# A nanobody and the minor capsid protein: a ranked series of variants

The surface this nanobody covers on the minor capsid protein is a stretch of beta strands and their neighbouring loops, where polar and charged side chains lie among aromatic and aliphatic ones. All the structures and binding outcomes here are computed, not measured.

Target sequence: MRYNKRVSFSKETKGSYNPKTSKYDVKEQVYNEVPCNISPLSPQRTNLEYGDVTKDINVIRLNGYFEPQVTHAYIKGVKHIITKRIDYEHDTVFYAEEVK

Starting nanobody: EVQLVESGGGVVQPGGSLRLSCAASGFTISDNEMYWYRQAAGIERELIASIYSEGFQAYVKSVKGRFTISRDNSENTMYLQMNSLRAEDTGLYYCAKLKSKTGIITSDGDDDYYYWGQGTLVTVSS

The predicted pose of the binder on its target:
Amino acid sequence: MRYNKRVSFSKETKGSYNPKTSKYDVKEQVYNEVPCNISPLSPQRTNLEYGDVTKDINVIRLNGYFEPQVTHAYIKGVKHIITKRIDYEHDTVFYAEEVK
Amino acid sequence: EVQLVESGGGVVQPGGSLRLSCAASGFTISDNEMYWYRQAAGIERELIASIYSEGFQAYVKSVKGRFTISRDNSENTMYLQMNSLRAEDTGLYYCAKLKSKTGIITSDGDDDYYYWGQGTLVTVSS
């Protein structure tokens, strides 16, 4: 398996409530340039896992365990929500749906 | 002014070890994503290892298990410990720091995103 692609991850969390703006501040931790393999989830697997063959799911495979917790992935600048994470013995796999 | 100075390169036999250093000034290493790249003759620079502000480390497959990135925050210096060296590891090794603090990098291998050091040469030969 080739790990010649790059992905950026982010963890978006709600920060403290800001009474001056009446909104929660957003905190973001970023991990750029992570080596990975990226492939689309097959329609068959998409239906099995998500019940909807029309979902655009990318499978992001890392060549090692990815300890940080993350909520989003960016593939060539396109934002994705991470919908599933699987930690195998030696690597981490993310399933990510494009935000439209 | 951001400066990065690599050192520790040299000539080593296959199976040997080297430790590279990247001394930083003008910023705090522990607050930044930091990278090691290498370049063999006639080939584009390749990312080989990264260390993130909270300490997470990532490696490309060709060096994973042989190389270890680390840092010493008191000396503001990043390191690359290279073990089990092979002839294919020969090349010029660079440390790099992102220019922007805006977060997301979207283009693969774009040199304009980084400050670069001058490089340190590693030669693995019998």

Numbering runs sequentially along each chain and follows no antibody scheme. The target's site includes the strand from Q29 to P35 and the loops around R6, F66 and K76. Each trial edits the reference, meaning the best design so far, and is compared with it.

## Trial 1: Y59H

In CDR2, Y59 hydrogen-bonds through its backbone to target N63. Would histidine here make a stronger or a weaker candidate?

Stronger, the prediction says, and Y59H enters the reference. H59 makes the same backbone bond, so the contacts do not explain the gain.

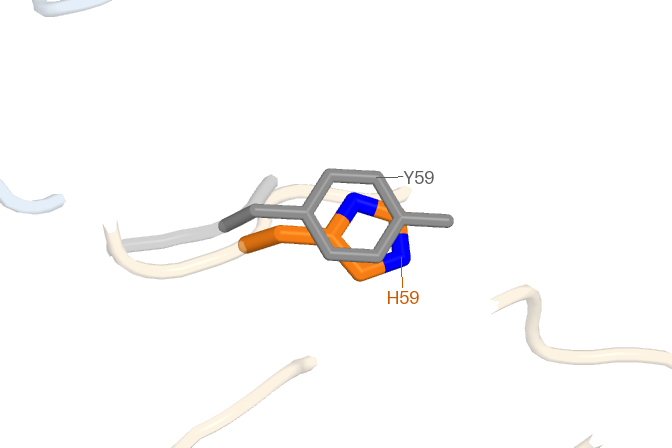
Y59H, with the old side chain gray and the new one orange; target residues, blue in close-ups, are too distant to appear here. Throughout, dashed lines are the polar contacts of just the one model drawn; the description keeps to bonds found in a majority of the models.

## Trial 2: Y35N

Y35 in CDR1 rests against target E33. Does an asparagine variant retain, exceed or fall short of the reference's binding?

It is predicted to fall far short and is set aside. No reliable bound arrangement emerges. A short amide probably cannot fill the space of the tyrosine ring.

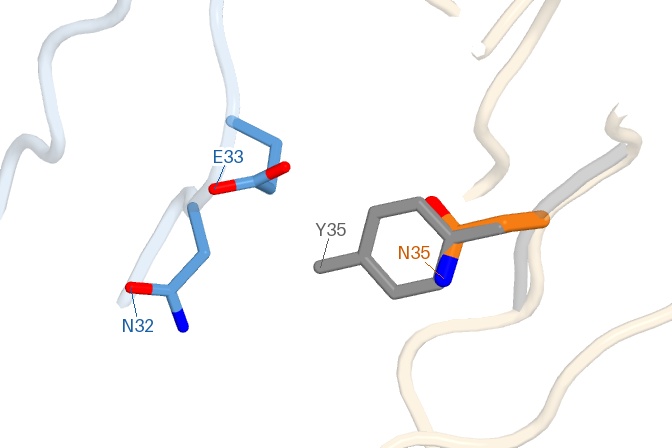
Y35N laid onto the reference pose, with target N32 and E33.

## Trial 3: E33I

The binder's own E33, in CDR1, lies against target N32 and hydrogen-bonds to it. Does isoleucine hurt binding?

Yes, predicted binding suffers badly, and the reference stands. The variant cannot be placed on the target with confidence. Isoleucine's side chain makes no hydrogen bonds, which likely suits this polar spot poorly.

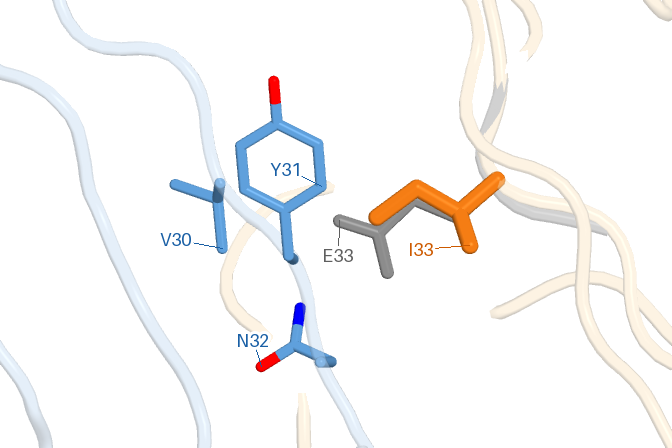
E33I superimposed on the reference pose, with target V30, Y31 and N32.

## Trial 4: Y35S

Binder Y35, which leans on target E33, now becomes serine. Does this variant outperform the reference?

No, it is computed to do far worse, so tyrosine stays. Its position on the target is uncertain. A hydroxyl apparently offers little without the ring's bulk and reach.

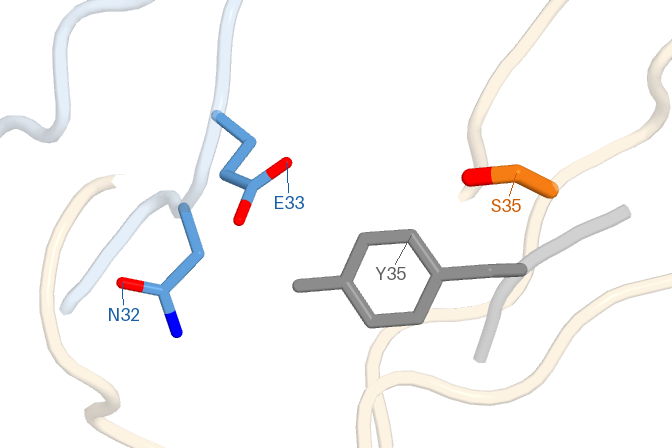
Y35S beside target N32 and E33.

## Trial 5: T106S

T106 in CDR3 only grazes target K76 and G77. Would serine make binding worse or better?

Far better, by prediction, and T106S is carried forward. S106 hydrogen-bonds to the backbones of both residues and settles against K76. Elsewhere, binder K61 gains a hydrogen bond to target Y3, plus packing and a backbone-to-backbone bond with target N63. Shedding threonine's methyl group may let the hydroxyl approach the loop.

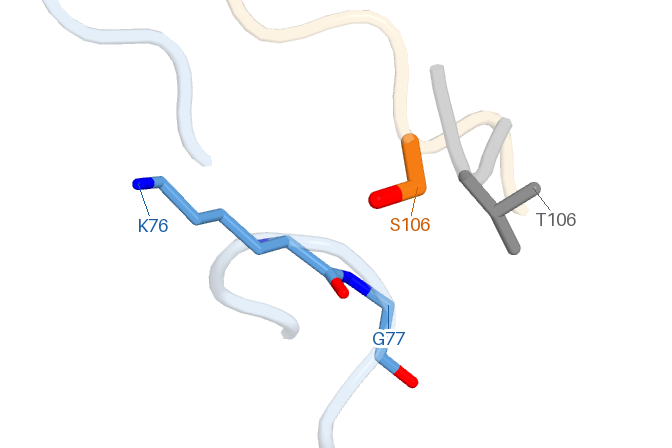
T106S with target K76 and G77.

## Trial 6: D108N

D108 in CDR3 hydrogen-bonds to the backbone of target R6. Is the asparagine variant a stronger or a weaker candidate?

Neither; it is modelled as about equivalent, and D108 stays. N108 lies against target K76 instead, while the backbone of binder S107 gains a bond to target E33. The exchanged contacts may balance out.

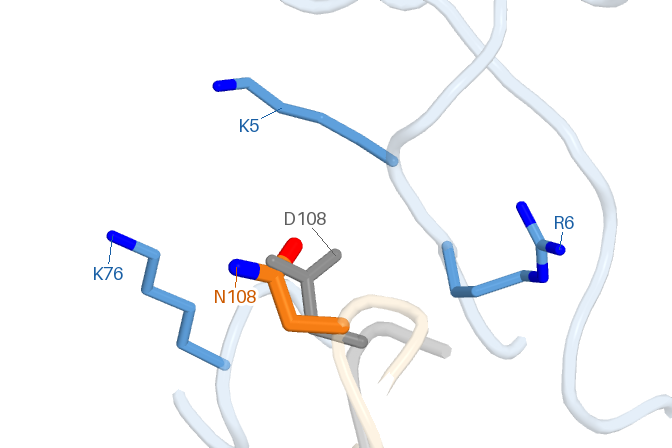
D108N with target K5, R6 and K76.

## Trial 7: Y52F

Y52 in CDR2 sits against target Y31 and hydrogen-bonds to the backbone of target N32. Does phenylalanine match the reference, exceed it or fall short?

It falls well short in predicted binding and is dropped. No convincing complex is modelled. Only the hydroxyl is removed, so its bond to the target strand is probably important.

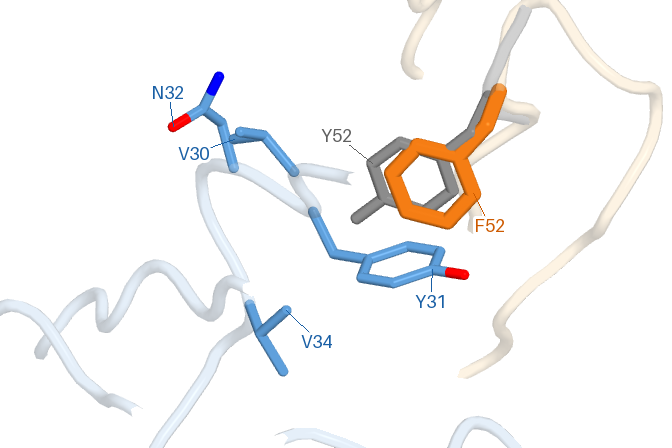
Y52F laid onto the reference pose, with target V30, Y31, N32 and V34.

## Trial 8: G109L

G109 in CDR3 brushes target R6 and E33. Does putting leucine there hurt binding?

Yes, the computed loss is large, and glycine remains. The variant finds no dependable placement. The loop may need glycine's small size or its backbone freedom.

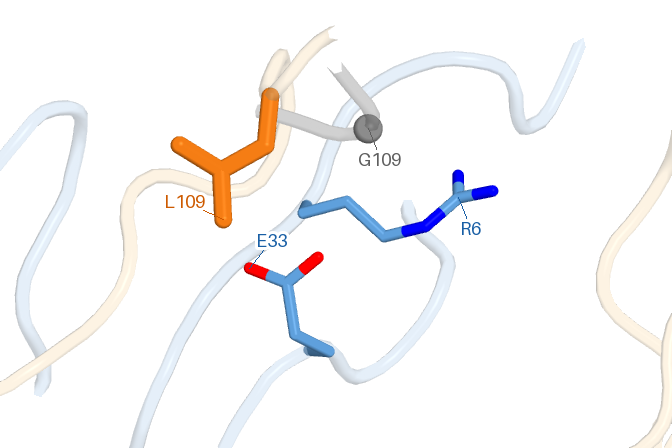
G109L superimposed on the reference pose, with target R6 and E33.

## Trial 9: I105P

I105 in CDR3 makes backbone hydrogen bonds to target S8 and N32 and also presses against N32. Does a proline variant outperform the reference?

No, it is expected to bind far worse and is not kept. How it would sit is unclear. Proline lacks a backbone NH and restricts the chain's shape, so it likely disrupts this pairing.

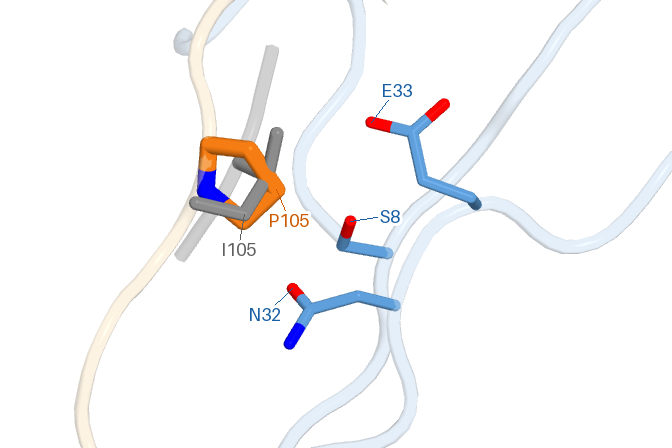
I105P with target S8, N32 and E33.

## Trial 10: Y114V

Y114 in CDR3 lies against target E33 and hydrogen-bonds to it. Would valine leave the binder worse or better off?

Much worse in predicted binding, so the reference holds. No trustworthy pose results. Valine has neither the reach nor the hydroxyl that seem to suit the target's carboxylate.

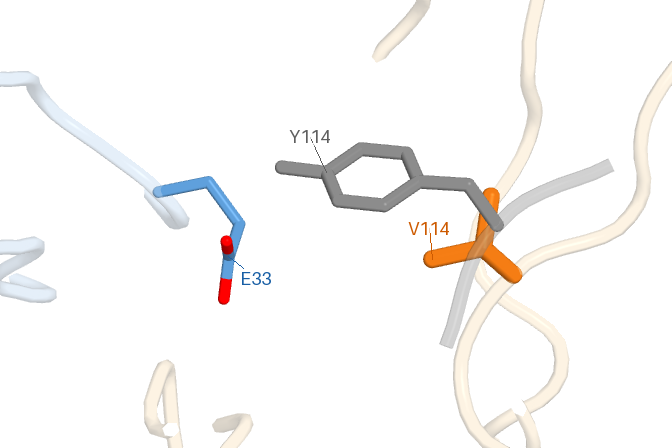
Y114V beside target E33.

## Trial 11: G109Y

Binder G109, in light contact with target R6 and E33, now becomes tyrosine. Is this a stronger or a weaker candidate?

Far weaker, as modelled, and it is set aside. Y109 finds no lasting contact, and three hydrogen bonds disappear: binder Y37 to target R6, binder K61 to target N63, and binder S106 to target G77. As with leucine, a bulky replacement may distort the loop or displace the binder.

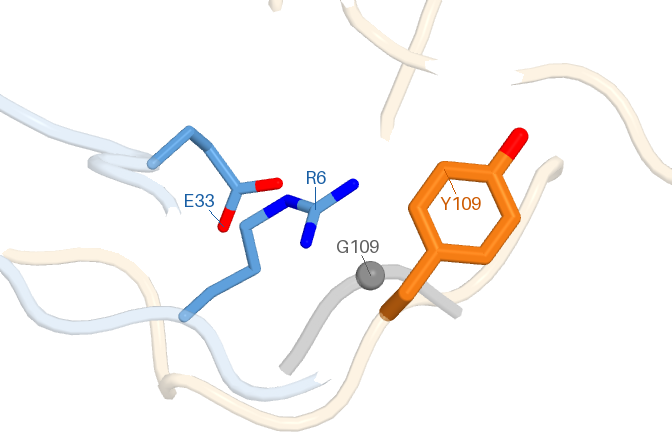
G109Y with target R6 and E33.

## Trial 12: H59L

In the current reference, H59 only skims target N63 and G64. Does leucine retain the binding, exceed it or fall short?

It roughly retains it in the prediction, and histidine stays. L59 just grazes N63. Binder E44 gains a salt bridge to target R2 and binder K61 meets target Y3, without evident benefit. A side chain so loosely engaged plausibly has some latitude.

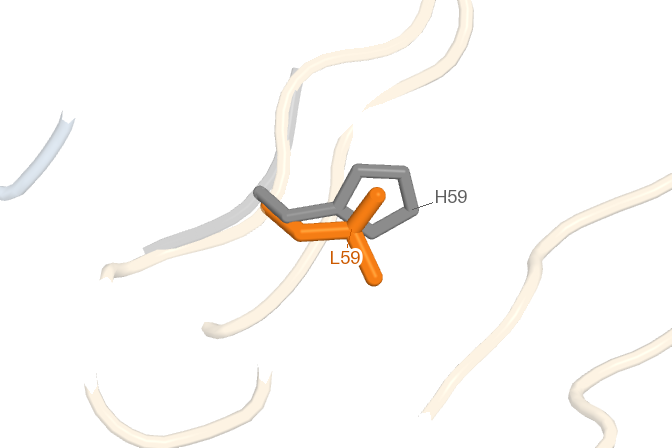
H59L, with no target residue near enough to draw.

## Trial 13: E33N

Binder E33, which touches and hydrogen-bonds to target N32, changes to asparagine. Does that hurt binding?

Yes, severely by prediction, and glutamate is kept. N33 hardly reaches target N32, and a new backbone bond from binder S107 to target E33 does not compensate. Taken with isoleucine, this suggests the position needs glutamate's length, its charge or both.

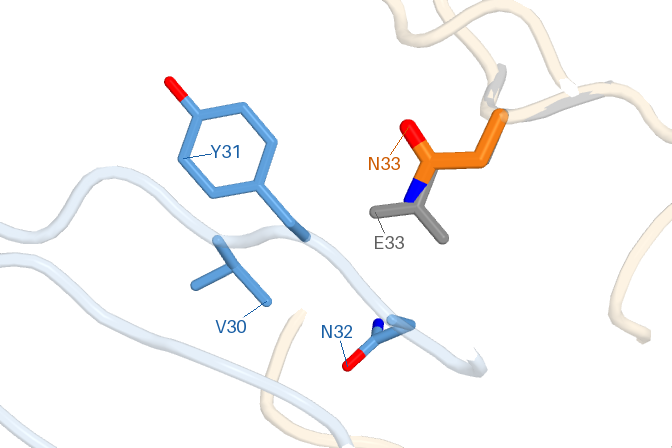
E33N with target V30, Y31 and N32.

## Trial 14: F56R

F56 in CDR2 nestles among target Y31, F66, E67 and P68. Does arginine outperform it?

No, it is computed to underperform greatly, and F56 remains. The bound arrangement is unresolved. Although target E67 is acidic, this largely nonpolar patch seems to prefer a ring to a flexible, charged chain.

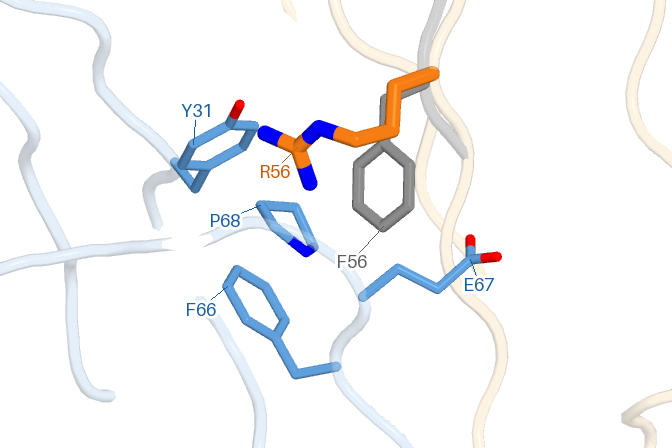
F56R laid onto the reference pose, with target Y31, F66, E67 and P68.

## Trial 15: S107D

S107 in CDR3 hydrogen-bonds to target E33. Would aspartate make binding worse or better?

Far worse, the prediction says, and the edit is dropped. The variant has no well-defined pose. Replacing a hydrogen-bond donor with a carboxylate probably both breaks the bond and repels the target's glutamate.

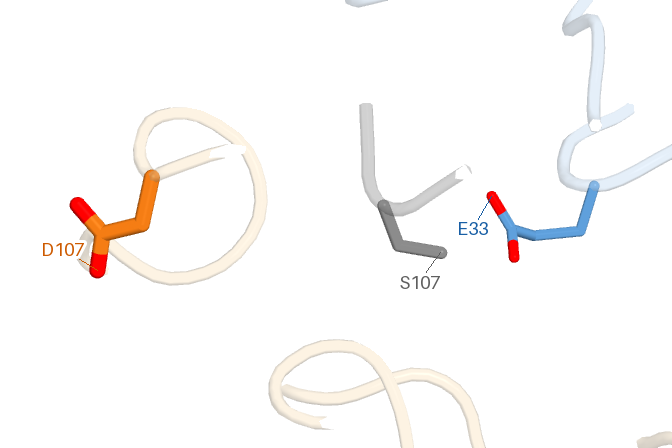
S107D beside target E33.

## Trial 16: S107N

The same serine, bonded to target E33, becomes a neutral asparagine. Stronger candidate or weaker?

Much weaker in the modelling, so serine stays. N107 makes only glancing contact with target E33, and the bonds from binder K61 to target Y3 and binder S106 to target G77 vanish. Charge cannot explain both results here; the site likely needs a small donor.

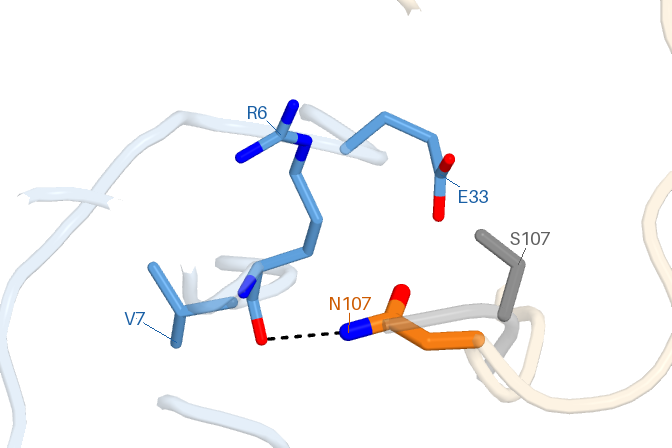
S107N with target R6, V7 and E33.

## Trial 17: A58F

A58 in CDR2 has no consistent contact with the target. Does a phenylalanine variant retain, exceed or fall short of the reference's binding?

It is predicted to exceed it, and A58F joins the reference. The ring lies against target V34, P35, G64, Y65 and F66, probably covering nonpolar surface that alanine cannot reach. Binder K61, L98 and S107 gain contacts with target Y3, N32 and E33 respectively, though binder S106 loses its bond to target G77.

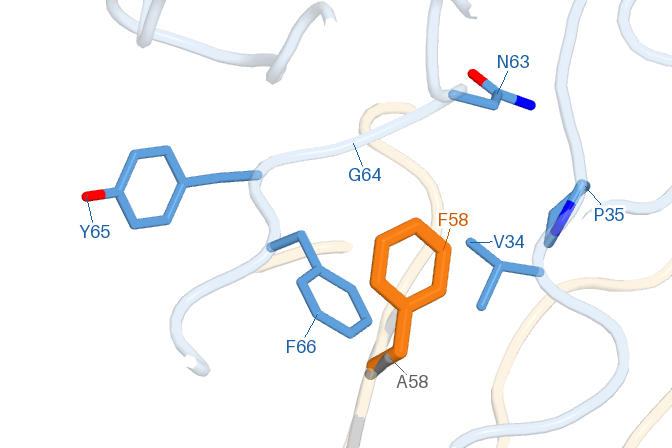
A58F with target V34, P35 and N63 through F66.

## Trial 18: F58Y

Binder F58, against target V34, P35 and G64 through F66, now gains a hydroxyl. Does tyrosine hurt binding?

No, computed binding is essentially unchanged, and F58 stays. Y58 keeps those contacts except Y65 and hydrogen-bonds to the G64 backbone. However, binder L47 loses its contact with target R6, and binder E54 its hold on target Y31, which may offset the new bond.

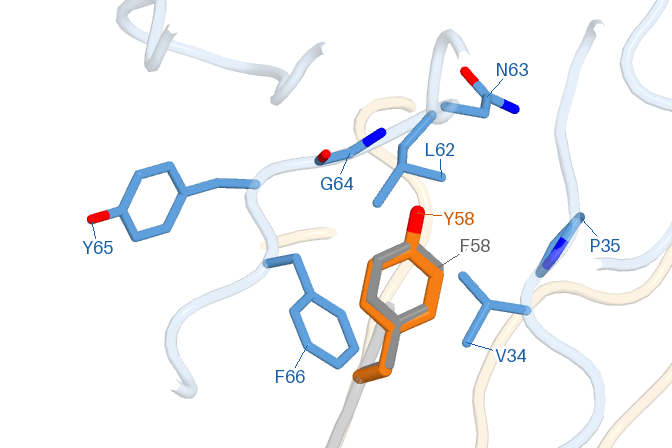
F58Y with target V34, P35 and L62 through F66.

## A58F/Y59H/T106S

The best design of the series carries A58F/Y59H/T106S. It is predicted to bind far better than the start, with a confidently modelled interface.

Final nanobody: EVQLVESGGGVVQPGGSLRLSCAASGFTISDNEMYWYRQAAGIERELIASIYSEGFQFHVKSVKGRFTISRDNSENTMYLQMNSLRAEDTGLYYCAKLKSKTGIISSDGDDDYYYWGQGTLVTVSS

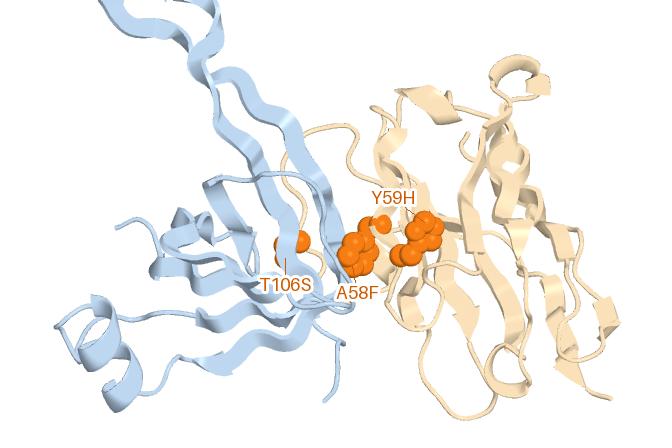
The final complex, with the target pale blue, the binder pale orange and the side chains of A58F/Y59H/T106S as orange spheres.

## What this target wants from a binder

The predictions favor precise hydrogen bonding around target N32 and E33. On the binder, that means glutamate at 33, tyrosines at 35, 52 and 114, a small hydroxyl at 107, and a backbone at 105 free to pair with the target. They also favor aromatic rings at binder 56 and 58, against the patch formed by target Y31, V34, P35, F66 and P68; phenylalanine and tyrosine serve about equally at 58.

Serine is preferred to threonine at binder 106, beside target K76. There is more freedom at binder 59, where histidine beats tyrosine and leucine matches histidine, and at 108, where aspartate and asparagine rank alike.

The predictions argue against trimming the binder's tyrosines at 35, 52 and 114, shortening its glutamate at 33, and placing arginine at 56, proline at 105, larger side chains at 107 or bulk in place of G109.